# Mutating a nanobody against Campylobacter Cas2

Target, the CRISPR-associated endoribonuclease Cas2: MNLIICYDVCKTKRRNKLAALLESYGLRANYSVFELDVSERIYAELKQCIARIIEPKTDKVLFYRICKTCMAKSESLGEGEIFRSPGTYV

Starting nanobody (VHH): EVQLVESGGGLVQPGGSLRLSCAASGFFFYGYFISWVRQAPGKGLEWIGRISYRGSTKYNPSLKSLVTISRDNSKNTLYLQMNSLRAEDTATYYCARWRIIEDEYDYWGQGTTVTVSS

Co-folded model of the target and the binder:
């Protein structure tokens, strides 16, 4: 299934860890937006992992399910590159 | 079972190039990165870079111009391409699995040795 995940996470450490986790599941589309194509089982596991990272009182994560045909018709303008750095050390 | 097996090490002349391989199996890549790390004789570990399941990479800024990390998912294999090798690049090269949530390495390969010498 296709997912768009958007987040607003205040603390830099939590935000960077969430971005790293999402990068291991899919592709970054924007600073706080990721595109995923995963099974229902993997989606359920991802939600549990996200819950371990975020602070519910201050952080928000939105999950939009997109049908395959709607996703295929989606468009973009512009280009950007973002670096986030968990796992960049020993 | 989780396996990370490095290969492709050996003797290479200064200025040469070498491609190392890491055969990675026995796990789903979700929630992990795979890093390349090296250890020169008598020195500590030096992080080279890492790659995600979808091919996103990050590099040690001091090595960025000399190395490229890539992957071939059809072969479950990761690569480290090294160019313009010098004697200081002599080291044992490891691939290691990074657990993103726990911020730790949980599995290390045995390493492959690269010697840069005339």
């Amino acid at each position: 299934m296709n997912l768009i995940i958007c987040y607003d996470v205040c603390k830099t450490k939590r935000r960077n860890k969430l971005a790293a986790l999402l990068e291991s599941y899919g592709l970054r589309a924007n600073y706080s937006v990721f595109e995923l194509d995963v099974s229902e089982r993997i989606y359920a596991e991802l939600k549990q992992c996200i819950a371990r990272i975020i602070e519910p009182k201050t952080d928000k994560v939105l999950f939009y399910r997109i049908c395959k045909t709607c996703m295929a018709k989606s468009e973009s303008l512009g280009e950007g590159e973002i670096f986030r750095s968990p796992g960049t050390y020993v | 079972e989780v396996q990370l097996v490095e290969s492709g090490g050996g003797l290479v002349q200064p200025g040469g190039s070498l491609r190392l391989s890491c055969a990675a199996s026995g796990f789903f890549f979700y929630g992990y990165f795979i890093s390349w790390v090296r250890q020169a004789p008598g020195k500590g570990l030096e992080w080279i870079g890492r790659i995600s399941y979808r091919g996103s990479t990050k590099y040690n800024p001091s090595l960025k111009s000399l190395v490229t990390i890539s992957r071939d998912n059809s072969k479950n294999t990761l690569y480290l391409q090294m160019n313009s090798l010098r004697a200081e690049d002599t080291a044992t090269y490891y691939c290691a699995r990074w657990r993103i949530i726990e911020d730790e390495y949980d599995y290390w390969g045995q390493g492959t040795t690269v010697t840069v010498s005339s």

Nothing here was measured: all structures and binding effects are computational predictions. Numbering runs sequentially along each chain, without an antibody scheme.

## The site

The site centred on a target helix bearing charged K17 and E23, nonpolar A20 and L21, and S24 and Y25. The binder's CDR1 lay around target S24 and Y25, CDR2 faced target E23, and CDR3 reached target K17, L21, C49 and R52. Framework and CDR3 residues also met the target's tail, G87 to V90.

## Step 1: R54E and I101W

Binder R54, in CDR2, rested against target L27. Binder I101, in CDR3, touched target C49 and hydrogen-bonded through its backbone to target K17. Once both were mutated, the binder was predicted to grip far more loosely than the starting design, which remained the running best.

No reliable pose emerged. Either the charge reversal or tryptophan's bulk could have been responsible.

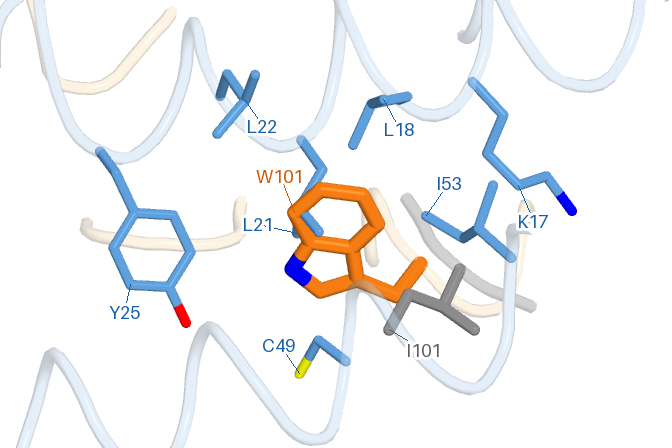
I101W laid onto the earlier pose near target K17, L21 and C49, with the old side chain gray, the new one orange and target residues blue. In every panel, a dashed line is a polar contact in that particular model; the text follows the consensus of the predictions, so the two can differ.

## Step 2: R50Y and E102I

Binder R50 (CDR2) and E102 (CDR3) formed salt bridges with target E23 and R52, respectively. When the binder took on both mutations, its predicted engagement was severely impaired, and they were dropped.

The variant could not be placed with confidence. Neither replacement is charged, so lost charge pairing is a plausible cause.

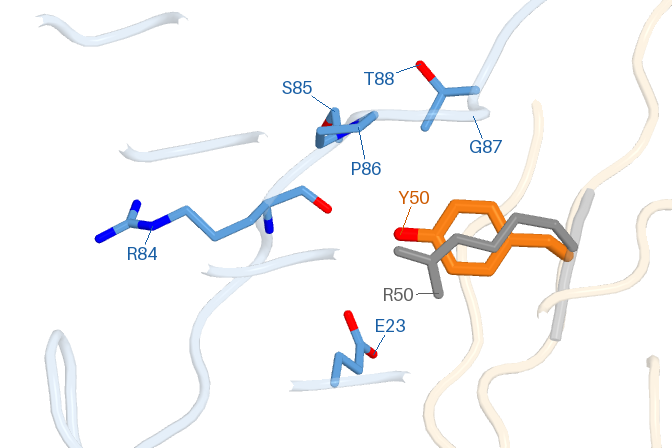
R50Y laid onto the earlier pose, near target E23 and R84 to T88.

## Step 3: I100M and Y105K

In CDR3, I100 sat against target A20 and L21, while Y105 touched target V90 and hydrogen-bonded to the backbone of target Y89. With these mutations installed, the design was modelled as a much inferior binder and discarded.

Its pose was uncertain. The longer methionine may have fitted the helix poorly, or lysine may have failed to replace the aromatic ring's packing.

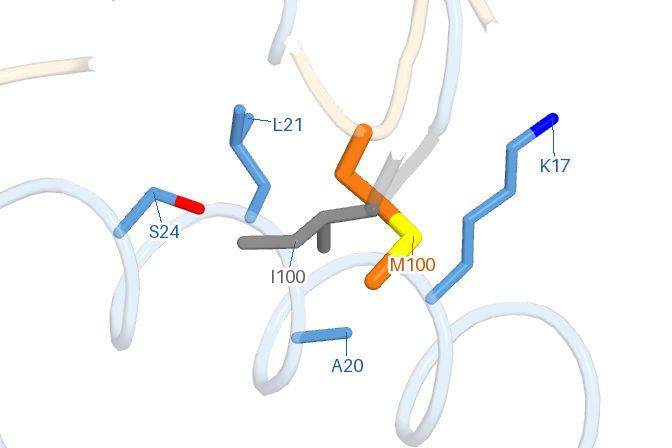
I100M beside target K17, A20, L21 and S24.

## Step 4: Y30G

Binder Y30, in CDR1, lay against target Y25, V38 and I42. Following its mutation to glycine, the target was predicted to be bound better, and this became the running best.

G30 only grazed target S24 and Y25, but the pose shifted: binder F28 met target Y25, and the I100 backbone hydrogen-bonded to target K17. Despite its own contacts, the tyrosine may have prevented a better overall seating.

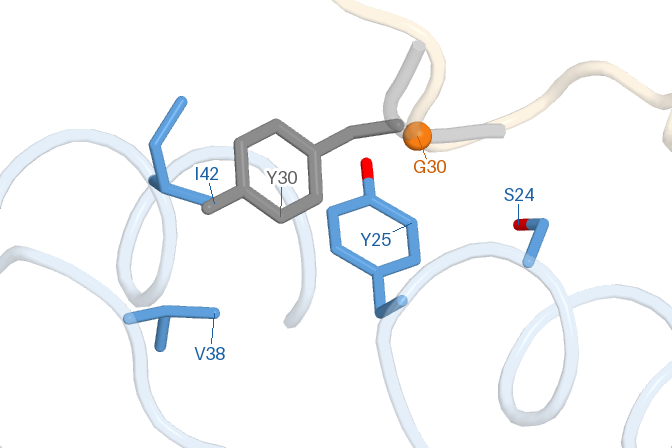
Y30G beside target S24, Y25, V38 and I42.

## Step 5: G55S and I101F

Binder G55, in CDR2, had no stable contact; I101 touched target C49 and R52 and bonded through its backbone to target K17. Once these mutations were made, the computed grip was looser, so neither was kept.

S55 likewise made no lasting contact. F101 retained the bond and added target L21 and I53, and the framework gained contacts with the target's tail. However, the pose moved and binder E102 lost its salt bridge to target R52. Additional contacts need not mean a better fit.

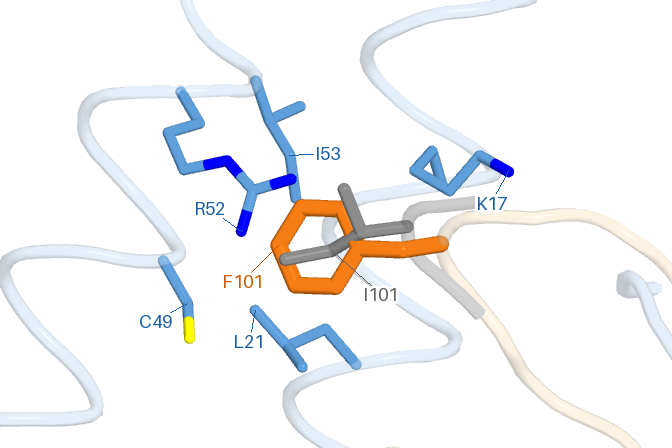
I101F among target K17, L21, C49, R52 and I53.

## Step 6: I100Y and D103E

Binder I100 covered target A20 and L21 and bonded to target K17, with which CDR3's D103 formed a salt bridge. When the binder took on this pair, its modelled engagement was greatly impaired, and the running best stood.

No dependable pose was found. Glutamate keeps the charge but lengthens the reach, while tyrosine may have crowded the helix.

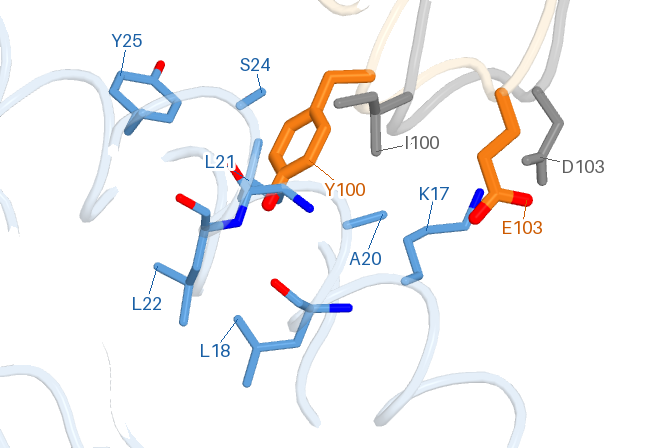
I100Y and D103E laid onto the earlier pose, near target K17, A20 and L21.

## Step 7: G30L and I100W

Binder G30 skimmed target S24 and Y25, and I100 lay on target A20 and L21. With leucine and tryptophan installed, the design was predicted to be a far inferior binder and was set aside.

Its placement was unresolved. Both mutations added bulk, suggesting crowding at either position or both.

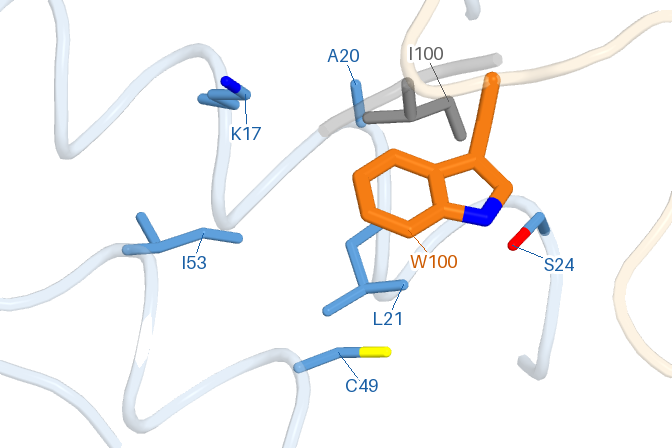
I100W near target K17, A20, L21 and S24.

## Step 8: F29G and Y32V

These CDR1 aromatics made only glancing contact with target S24. Following both mutations, the target was expected to be bound better, and they joined Y30G in the running best.

G29 and V32 still just brushed target S24. Elsewhere, binder I101 gained target L21 and I53, F28 left target Y25 and I42, and I100 lost its bond to target K17. Trimming CDR1 perhaps let CDR3 settle onto the nonpolar patch, though neither mutation can be credited alone.

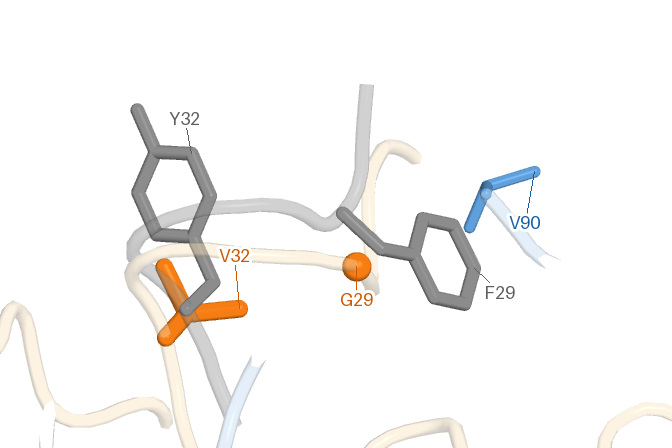
F29G and Y32V, with target V90.

## Step 9: G30V and I101Y

Binder G30 lightly touched target S24 and Y25, while I101 now nestled among target L21, C49 and I53. Once both were mutated, the predicted grip was far looser, and the pair was rejected.

There was no trustworthy pose. Tyrosine's size and hydroxyl may suit that nonpolar patch poorly, and valine may have restricted CDR1.

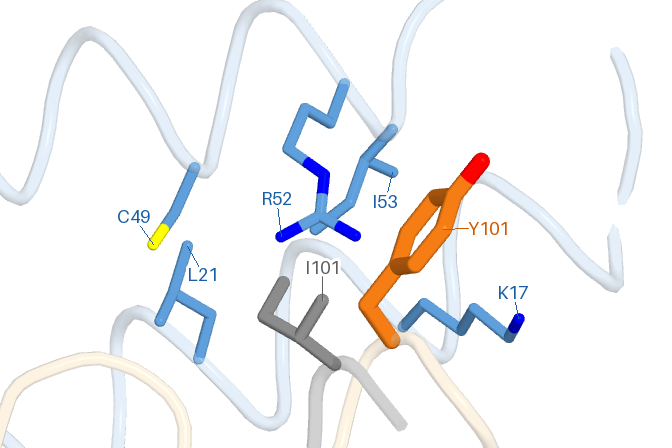
I101Y among target K17, L21, C49, R52 and I53.

## Step 10: F33Q

Binder F33, in CDR1, leaned on target A20 and S24. When the binder took on glutamine, its predicted engagement was roughly preserved; the running best kept phenylalanine.

Q33 hydrogen-bonded to target E23 and the backbone of target A20. Binder S52 and W98 gained contacts with target E23 and A20, respectively, while D103 lost its salt bridge to target K17. Gains and losses apparently balanced.

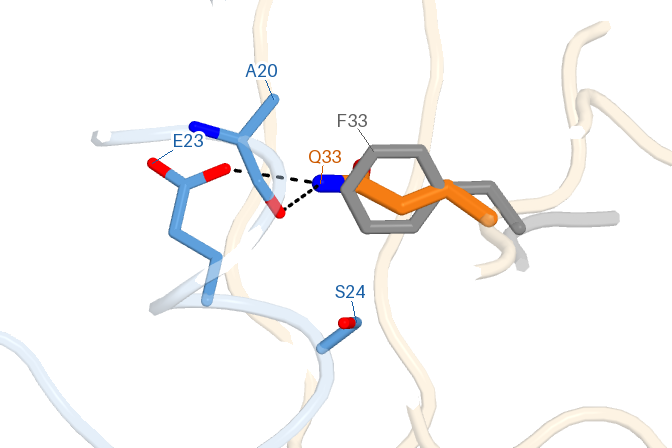
F33Q beside target A20, E23 and S24.

## Step 11: G29I and I101W

Binder G29 hardly met target S24, whereas I101 lay against target L21, C49 and I53. With these mutations installed, the design was computed to be a much inferior binder and was dropped.

No pose was convincing. Tryptophan at 101 had also accompanied the setback in step 1, suggesting excess bulk, although it was never tested alone.

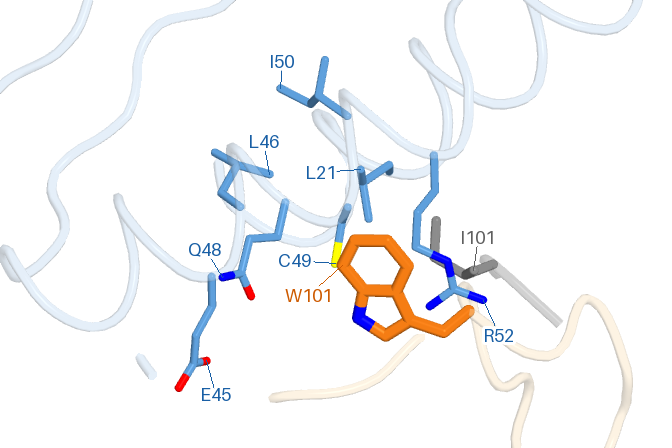
I101W laid onto the earlier pose, near target L21, L46, C49 and R52.

## Step 12: G31L and F33T

In CDR1, the G31 backbone hydrogen-bonded to target S24, and F33 touched target A20 and S24. Following both mutations, predicted binding was far worse, leaving the running best unchanged.

The new contacts could not be established. Leucine may have obstructed the close backbone approach that glycine allows, or threonine may have been too short to replace phenylalanine as glutamine had.

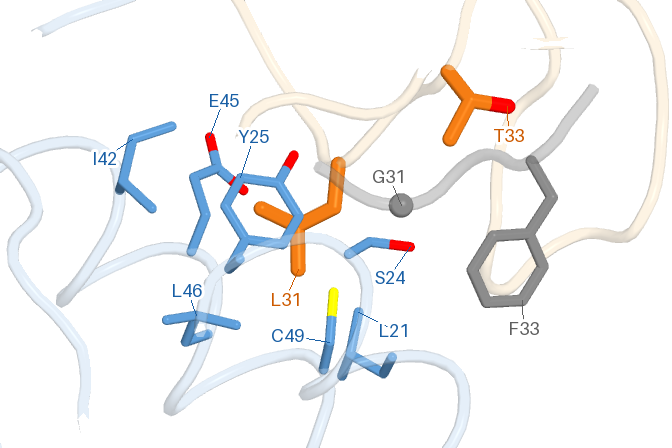
G31L and F33T, with target L21, S24, Y25 and I42.

## Step 13: S52N

Binder S52, in CDR2, grazed target E23 and S24. Once it became asparagine, the modelled grip was looser, so serine stayed.

N52 bonded to the backbone of target E23 and pressed on target S24. The pose shifted, bringing binder F33 and K58 to target E23, but binder R54, I101 and D103 parted from target G26, L21 and K17, respectively. Local gains seemingly cost more elsewhere.

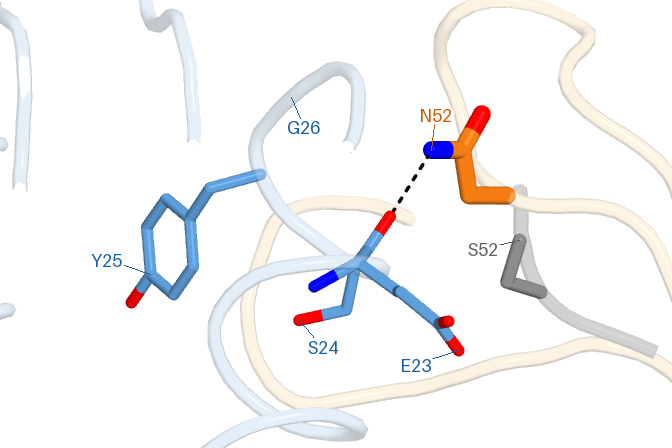
S52N beside target E23, S24, Y25 and G26.

## Step 14: G29F and G30Y

Both binder glycines lightly touched target S24, and G30 also brushed target Y25. When the binder took back its original aromatics, predicted engagement was impaired, and the glycines were retained.

F29 scarcely reached target S24. Y30 regained target Y25, V38 and I42 as the pose shifted, consistent with the idea that this ring favors a poorer seating.

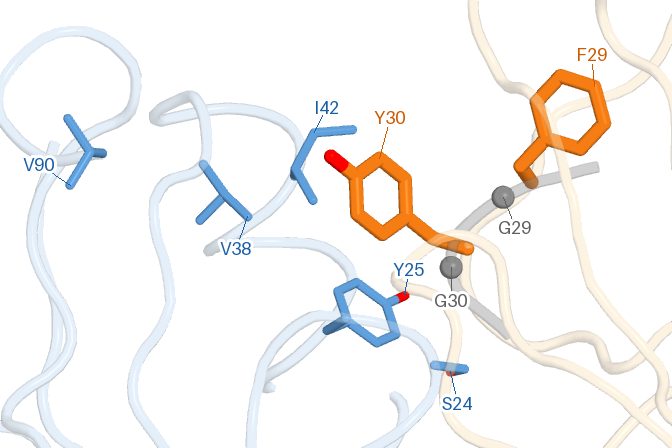
G29F and G30Y, with target S24, Y25, V38 and I42.

## Step 15: G29L and D103Y

Binder G29 skimmed target S24, and D103 paired with target K17. With leucine and tyrosine installed, the design was predicted to be a far inferior binder and was discarded.

Its pose was indeterminate. Added bulk or lost charge could have contributed, though the salt bridge had vanished in step 10 without a net penalty.

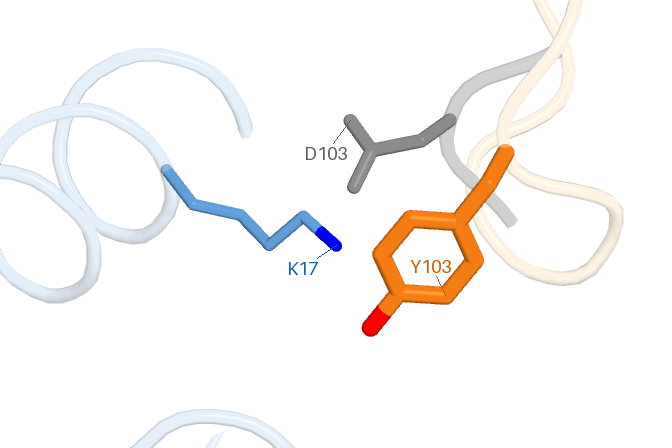
D103Y laid onto the earlier pose, near target K17.

## Step 16: I100V and E104Y

In CDR3, I100 rested on target A20 and L21, while E104 had no persistent contact. Following both mutations, the target was predicted to be bound better, giving a new running best.

V100 kept the same partners, and Y104 found no stable one. Binder F33, Y53 and W98 gained target E23, Y25 and A20, respectively, while binder R54 left target G26 and D103 lost its salt bridge. Smaller valine may have allowed closer seating, but removing the charge at 104 could also have mattered.

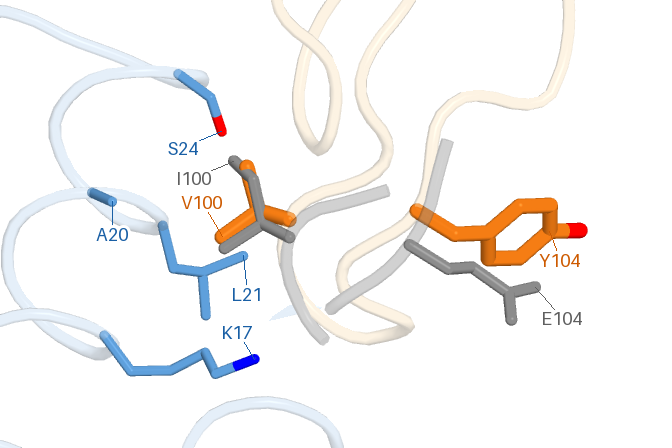
I100V and E104Y, with target K17, A20, L21 and S24.

## The resulting design

The overall best carried F29G, Y30G, Y32V, I100V and E104Y. It was predicted to bind far better than the start, with moderate confidence in its modelled interface.

Final sequence: EVQLVESGGGLVQPGGSLRLSCAASGFFGGGVFISWVRQAPGKGLEWIGRISYRGSTKYNPSLKSLVTISRDNSKNTLYLQMNSLRAEDTATYYCARWRVIEDYYDYWGQGTTVTVSS

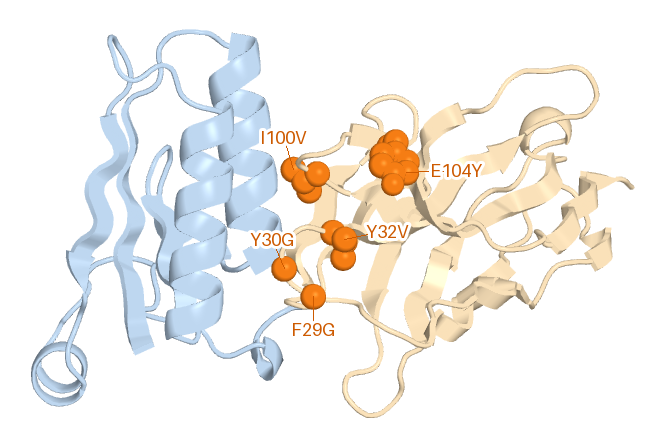
The final complex, with the target pale blue, the binder pale orange and the mutated side chains as orange spheres.

## What this target wants

The predictions favored compact, branched hydrophobic residues in CDR3: V100 on target A20 and L21, and I101 against target L21, C49 and I53, with its backbone bonded to target K17. In CDR1 they favored glycine at 30, small residues at 29 and 32 taken together, and G31 bonding to target S24. Position 33 accepted either phenylalanine's packing or glutamine's hydrogen bonds.

In the final model, target E23 was met by the binder's positive R50 and hydrogen-bonding S56. Binder S52, Y53 and W98 covered target S24, Y25 and A20, respectively, while framework R71 and N73 touched target Y89.

The predictions disfavored asparagine at 52, renewed bulk at 29 to 31, aromatics at 100 or 101, methionine at 100, and removing the charges at 50 and 102 together. Most of these warnings came from paired mutations, so individual blame remains uncertain. Overall, they favored a binder that seated well along the helix over one with larger side chains reaching for extra contacts.